The target is a DUF3887 domain-containing protein from a Bacteroidales bacterium.

Target sequence: MKYILIGLFVTAIAFASCKNNTTEVAKTTDKITTINANTLADSLVYGIVTHASENIDPYENDRFKSFLQDKLISSIFEKLYEGRLKAYDFFSDKELSIKEIREIEKAKGFNRSKVGKVQFNEQWYFDKSGVLNKRVNSMTLGIESYSNQGSFTGYNALFTVKF

Starting nanobody: QVQLQESGGGLVQAGGSLRLSCAASGTTFGINTMGWYRQAPGKERELVASITRVGLQSYADSVKGRFTISRDNAKNTVYLQMNSLKPEDTAVYYCAVGRGVNLRNEEVVDYWGQGTQVTVSS

Computed backbone of the complex, before any changes:
Amino acid sequence: MKYILIGLFVTAIAFASCKNNTTEVAKTTDKITTINANTLADSLVYGIVTHASENIDPYENDRFKSFLQDKLISSIFEKLYEGRLKAYDFFSDKELSIKEIREIEKAKGFNRSKVGKVQFNEQWYFDKSGVLNKRVNSMTLGIESYSNQGSFTGYNALFTVKF
Amino acid sequence: QVQLQESGGGLVQAGGSLRLSCAASGTTFGINTMGWYRQAPGKERELVASITRVGLQSYADSVKGRFTISRDNAKNTVYLQMNSLKPEDTAVYYCAVGRGVNLRNEEVVDYWGQGTQVTVSS
């Protein structure tokens, strides 16, 4: 992997450099991490259930009354079909083509509303104004899974989108 | 160092069931993904199933619908429920764990179990 392209930091002008500030670099989105006193986590991984269902604790269902799960998931698919995001198959880590994403949506029993858990990978830091920020590095979508007998068996990883 | 202890293998008739368990001990901080590989005689070792710390599951096509992976984070233990077993499922099953978010190939597996034999007779 190429990291140390010190001579190439000249193009870092594309960032608001940074410099030093924080920046340093046109390739920060490539997750090359610069040591920064304001960074709290480079890669914090956690998951949340994203909509109310019979498959989660009833007390946890109430927290979703104001969450727009369908808008989140629809926005992700819209950006994928527009080419503004890329998706990676979770099992193989291969980039999925738009055609392959369409095949996932055509699969028998698929529905976007069955995306019921998301694994986030986030970067946490204080920005220059002292505001806490949580930047999403990637999301892995989890779809509800059922046994042949119809019992809920958990969430299958569908694919990961990277930002 | 992480130690992995598998159990639950054995001999079973086709159509039967087995449940594999793998408990991780030692310096288990930072383990994210746990799962199972298998190696049949004369074959390459292949990923069977994996589950992340947050509970996202993944399965090889050959076992979907028949195998179910689960984990207990408090016990650092992963389970593989294997139903409707076929002679083709005969293999040594290896517990695998990694600090990354998947176990997609052997290069990203940080620790391996010793393996447990599963034999499905016809």

All structures here are computer models, and the effects on binding are predicted from them rather than measured.

Q: With the starting nanobody as the baseline, what do T52W and R104Y do together?

A: Predicted affinity is far lower. In the baseline, Thr52 hydrogen-bonds to target Gln119 and rests against target Phe90, while Arg104 forms a salt bridge with target Asp93. Large rings may not fit these sites, but the new design has no reliable pose to inspect.

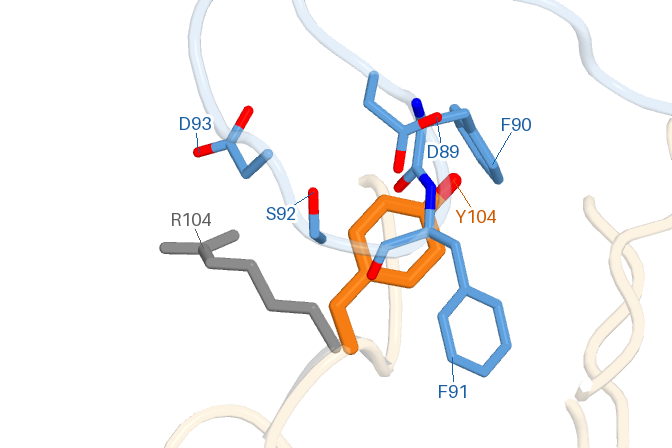
R104Y overlaid on the baseline pose near target Phe91 and Asp93, with the old side chain gray, the new one orange and target residues blue. Each close-up shows one of several predicted models, with close polar atoms joined by dashes; the text counts only contacts that most of the models share.

Q: What about T52L, with Y59E and V101M?

A: Computed binding goes down. Leu52 still meets target Phe90 but has no hydroxyl to bond with target Gln119, a plausible cost. Binder Asn102 also loses its contact with Phe90. Met101 gains packing on target Val45, while Glu59, like the tyrosine before it, only grazes the target.

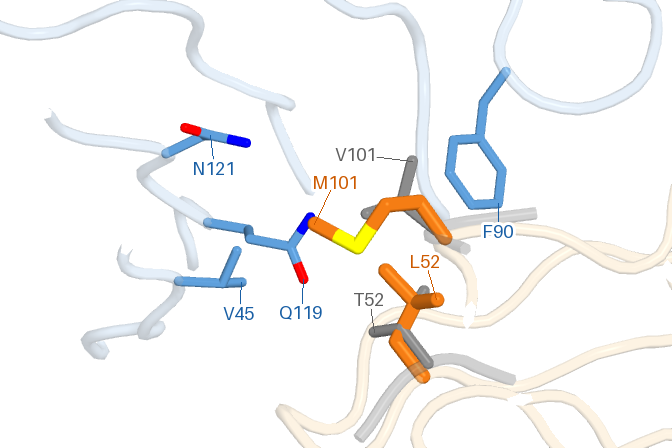
V101M and T52L among target Val45, Phe90 and Gln119.

Q: How does the aromatic pair S58F and N102Y fare?

A: It ranks far lower. Binder Ser58 and Asn102 both lie against target Phe90. Aromatic rings often stack well, but here they may lack room. That is an inference, since the model cannot place this binder with confidence.

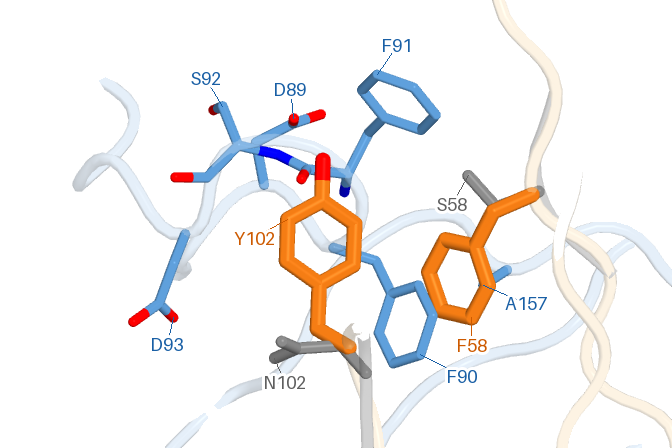
S58F and N102Y overlaid on the baseline pose near target Phe90 and Phe91.

Q: Suppose we combine V54L, S58Y and N102M?

A: The combination is computed to be strongly unfavorable. The baseline's Val54 sits against target Tyr46, Gly47 and Gln119, and no dependable pose shows what leucine does there. Enlarging binder positions 58 and 102, as in the previous design, may again crowd target Phe90.

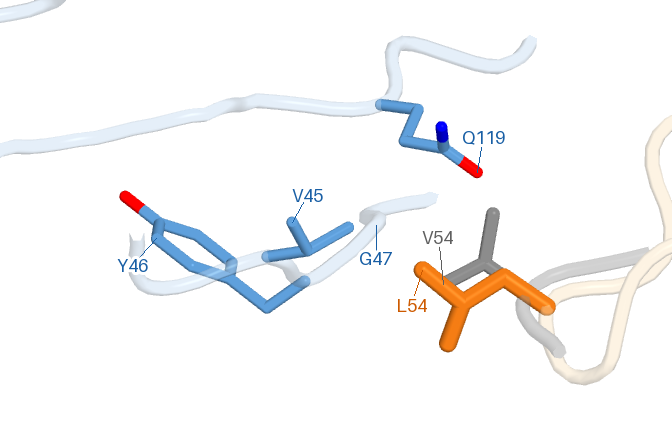
V54L beside target Val45, Tyr46, Gly47 and Gln119.

Q: What happens with the longer polar side chains of T52R and N102Q?

A: Computed binding drops sharply, and no trustworthy pose emerges. Arginine can donate hydrogen bonds, but it may be too long for the site where the binder's compact Thr52 reaches target Gln119. Its effect cannot be separated from that of N102Q.

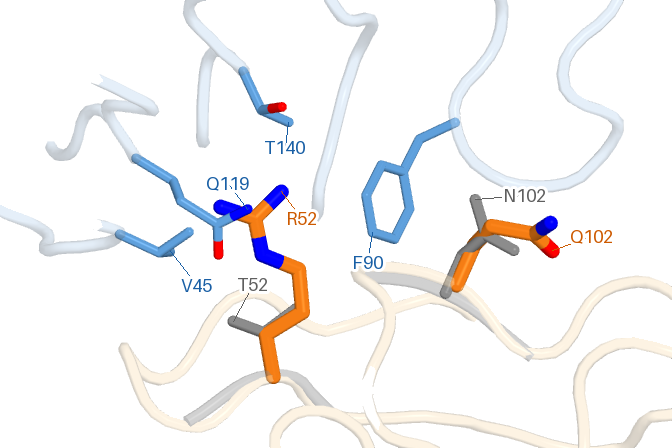
T52R and N102Q overlaid on the baseline pose near target Phe90 and Gln119.

Q: Where does a design with S50D and R104K rank?

A: It ranks lower. Lys104 keeps the salt bridge to target Asp93, yet the pose shifts and binder Thr68 leaves target Thr153. Binder position 50, previously without a steady contact, now brushes target Phe90. A negative charge beside that nonpolar ring may be costly.

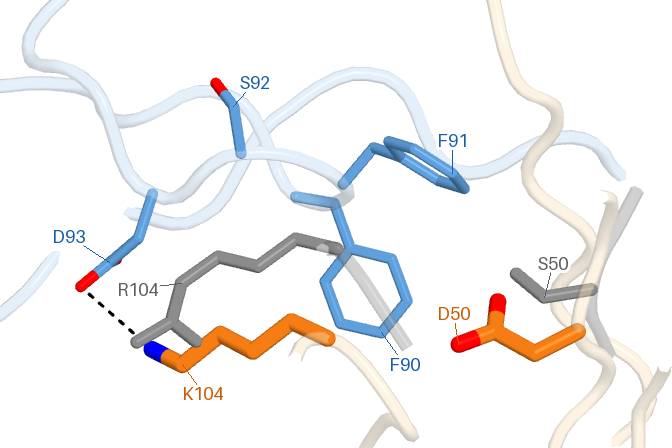
R104K and S50D near target Phe90, Phe91 and Asp93.

Q: What if three neighbors change at once, through Q57L, S58L and Y59W?

A: This is predicted to be very harmful. In the baseline, Gln57 pairs its backbone with target Tyr155 and Ala157 and also hydrogen-bonds to the backbone of target Thr153. Extra bulk next door might disturb that pairing, but the new pose is too uncertain to tell.

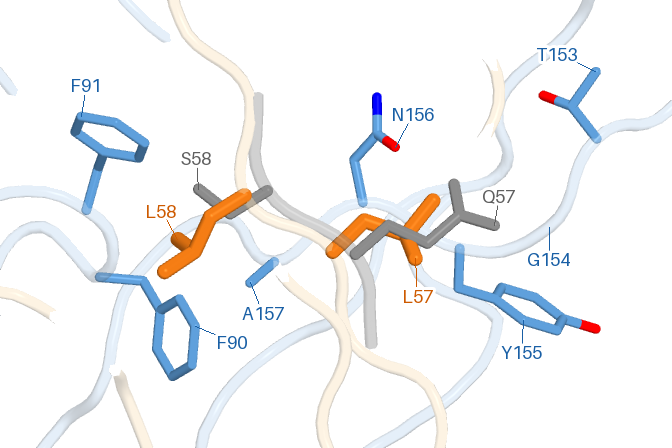
Q57L and S58L overlaid on the baseline pose near target Phe90, Thr153 and Tyr155.

Q: What comes of V54Y with V101S?

A: Predicted affinity is higher, and this design becomes the baseline. Tyr54 keeps valine's packing on target Tyr46 and Gly47 and its backbone hydrogen bond to target Lys117. It also reaches target Val45, touching it and bonding to its backbone, so a ring with a polar tip seems to suit this patch.

Ser101 settles against Val45 too. Elsewhere, binder Arg104 gains a bond to the backbone of target Phe90, and both it and binder Ala60 meet target Phe91, though a few other contacts lapse. Neither mutation can take sole credit.

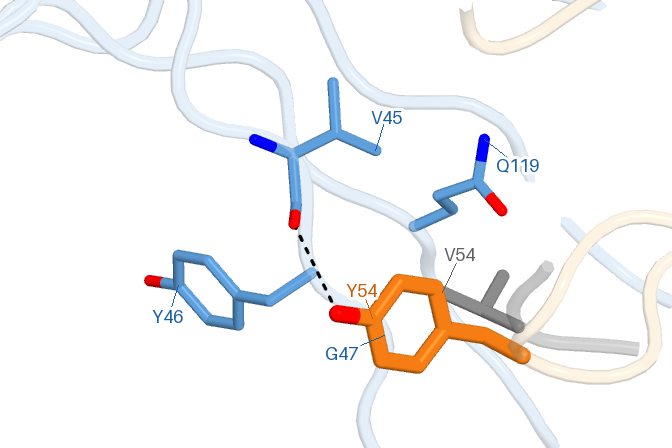
V54Y beside target Val45, Tyr46, Gly47 and Gln119.

Q: From this baseline, what is the effect of G55F and S101G?

A: They are predicted to be harmless but no real help, so neither is kept. Phe55 pairs its backbone with target Tyr155, and Gly101 trades packing on target Val45 for a backbone bond to target Gln119. Losses, including binder Gln57's bond to target Thr153, may offset the gains.

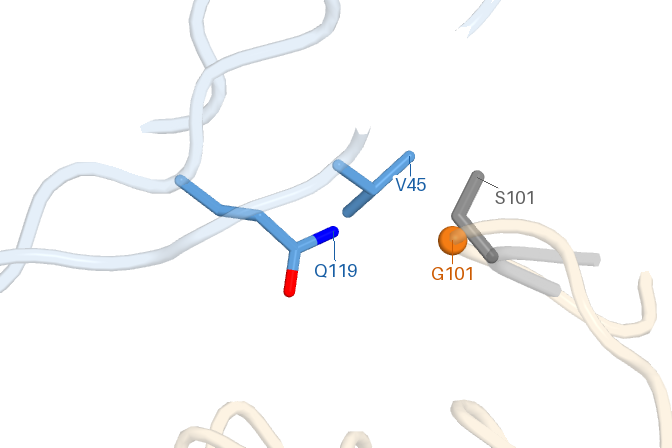
S101G near target Val45 and Gln119.

Q: How do the nonpolar mutations N102V and R104L turn out?

A: They are computed to be unfavorable. Binder Arg104 engages the target loop at Phe90, Phe91 and Asp93, whereas leucine finds no steady partner. The binder adopts a different pose, with its Val102 against target Ile104 and Leu158. A polar side chain at binder position 104 may help hold the original orientation.

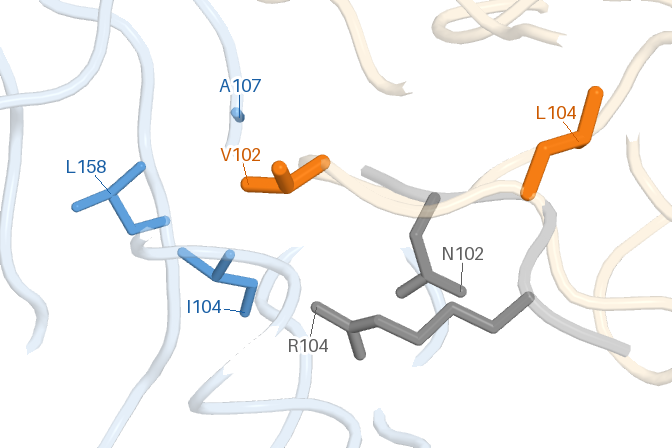
R104L and N102V near target Ile104, Ala107 and Leu158, with the old binder overlaid on the new pose.

Q: What should we expect from G55I, Q57F and R104Q?

A: Computed binding goes up, and all three join the baseline. Where glycine hardly reaches the target, Ile55 lies against target Gly154 and pairs its backbone with Tyr155. Phe57 gives up the bond to target Thr153 but keeps its backbone pairing and spreads over target Ser145, Gly154, Tyr155 and Asn156. A strand is exposed at a glycine, which may suit this nonpolar cover.

Gln104 loses the salt bridge but still touches target Asp93 and bonds to the backbone of target Phe90. The charge therefore appears dispensable, although each mutation's share of the gain is unknown.

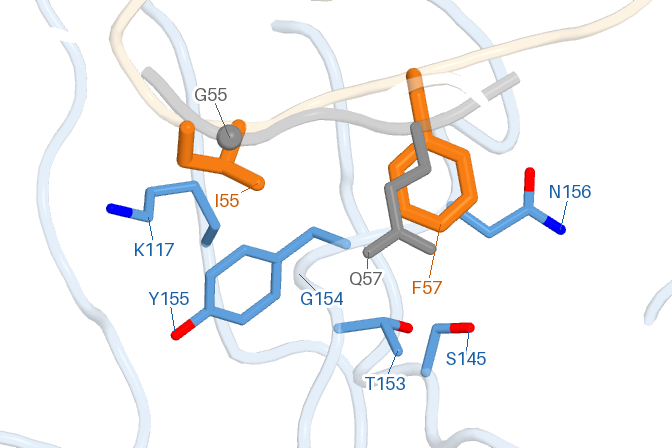
Q57F and G55I along target Ser145, Gly154, Tyr155 and Asn156.

Q: What do N32K, Y59F and E107D do to this baseline?

A: Predicted affinity falls a long way. Lys32 turns a glancing contact with target Val45 into packing, while binder position 59 stays marginal and 107 has no steady partner. Binder Ile55 leaves target Gly154, and Ser101 loses a baseline hydrogen bond to target Asn121. Other contacts are gained, so the size of the drop is poorly explained.

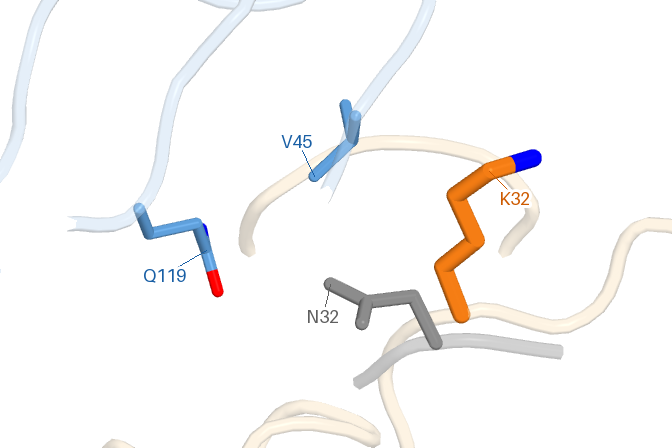
N32K near target Val45 and Gln119.

Q: What if Q104R brings back arginine, alongside S101F?

A: The design ranks much lower, even though Arg104 forms salt bridges with target Asp30 and Asp93. Phe101 lies against target Val45 and Asn121 but lacks serine's hydrogen bonds to Gln119 and Asn121. Lost bonds or added bulk there may outweigh the salt bridges, though the two mutations are not tested separately.

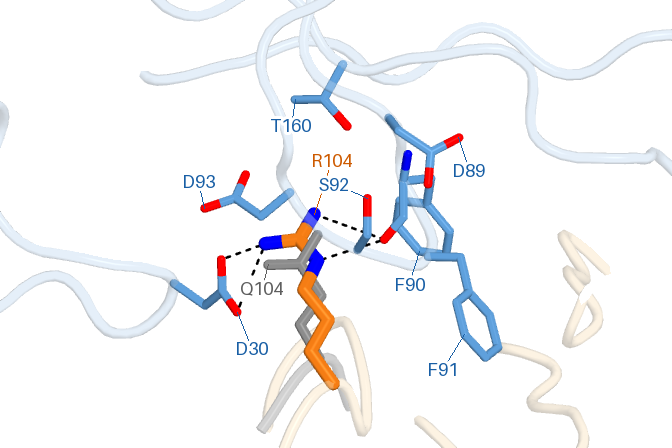
Q104R among target Asp30, Phe90, Phe91 and Asp93.

Q: How does a design with Y54F, G100E and E107Q compare?

A: Its predicted affinity is lower. Phe54 retains most of tyrosine's contacts, Glu100 only skims target Ser43, and Gln107 has no steady partner. The cost may be indirect: binder Ile55 parts from target Gly154, and binder Gln104 loses its bond to the backbone of target Phe90.

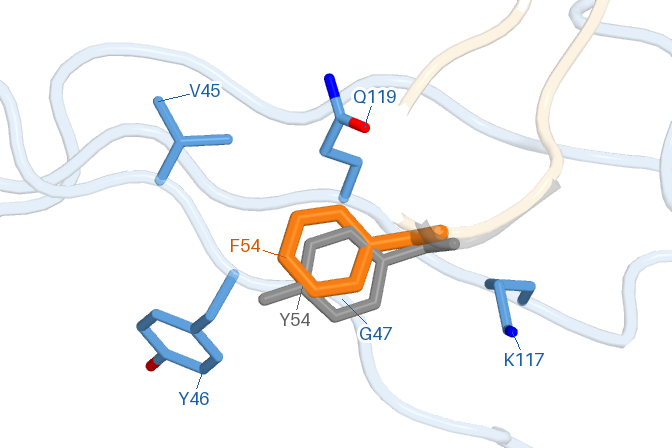
Y54F beside target Tyr46, Gly47, Lys117 and Gln119.

Q: And S58K with Y59M?

A: The pair is predicted to be harmful. Lys58 keeps serine's contacts with target Phe90 and Phe91 and adds Ala157, while Met59 remains at the fringe. Binder Gln104 again loses its bond to Phe90, perhaps because the longer lysine changes how that loop is held.

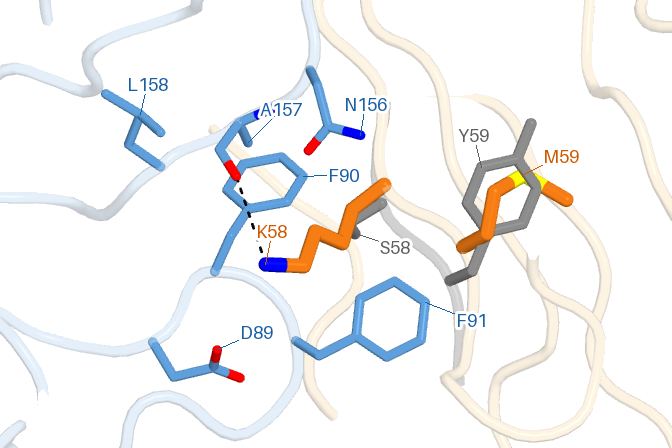
S58K and Y59M near target Phe90, Phe91 and Ala157.

Q: What follows from Y54S, N102V and E107L?

A: Computed binding goes down steeply. Ser54 keeps the backbone bond to target Lys117 and hydrogen-bonds to target Gln119, but the ring's broad packing is gone. Binder Ser101 also loses its bonds to target Gln119 and Asn121. These losses probably matter more than Val102 staying on target Phe90 or Leu107 reaching target Thr22.

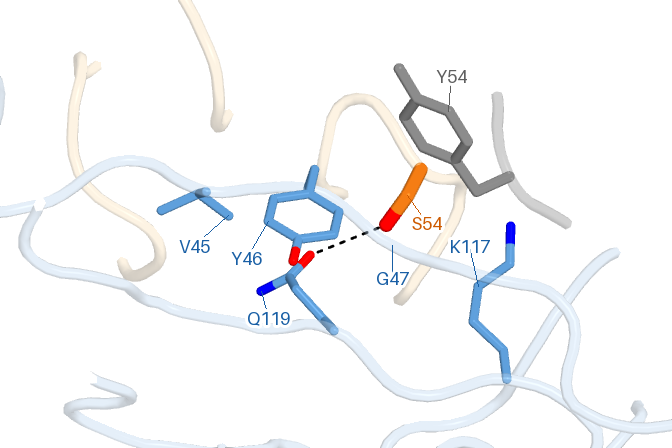
Y54S beside target Tyr46, Gly47, Lys117 and Gln119.

The best design overall carries V54Y, G55I, Q57F, V101S and R104Q. It ranks far higher than the start, and its interface is modelled with confidence.

Final sequence: QVQLQESGGGLVQAGGSLRLSCAASGTTFGINTMGWYRQAPGKERELVASITRYILFSYADSVKGRFTISRDNAKNTVYLQMNSLKPEDTAVYYCAVGRGSNLQNEEVVDYWGQGTQVTVSS

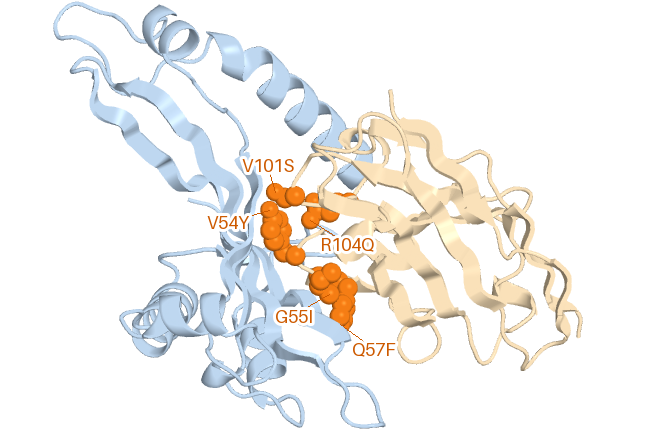
The final complex, with the target pale blue, the binder pale orange and side chains that differ from the start as orange spheres.

For this target, the predictions favor an interface carried mainly by the binder's CDR2 loop, though mutations always come in groups here and individual preferences are inferred. They favor an aromatic Tyr54 over target Tyr46 and Gly47, and nonpolar Ile55 and Phe57 covering the target strand around Gly154 and Tyr155 while pairing with its backbone. Between them, binder Leu56 rests on target Lys117, Gln119 and Ala157.

Elsewhere they favor small or polar binder side chains: Thr52 bonding to target Gln119, Ser58 against target Phe90 and Phe91, and, in CDR3, Ser101 bonding to target Gln119 and Asn121 and Gln104 to the backbone of target Phe90. They argue against enlarging binder positions 52 and 58, replacing Asn102, removing the ring at 54, placing a ring at 101 or making 104 nonpolar. Extra salt bridges are no guarantee of higher predicted affinity.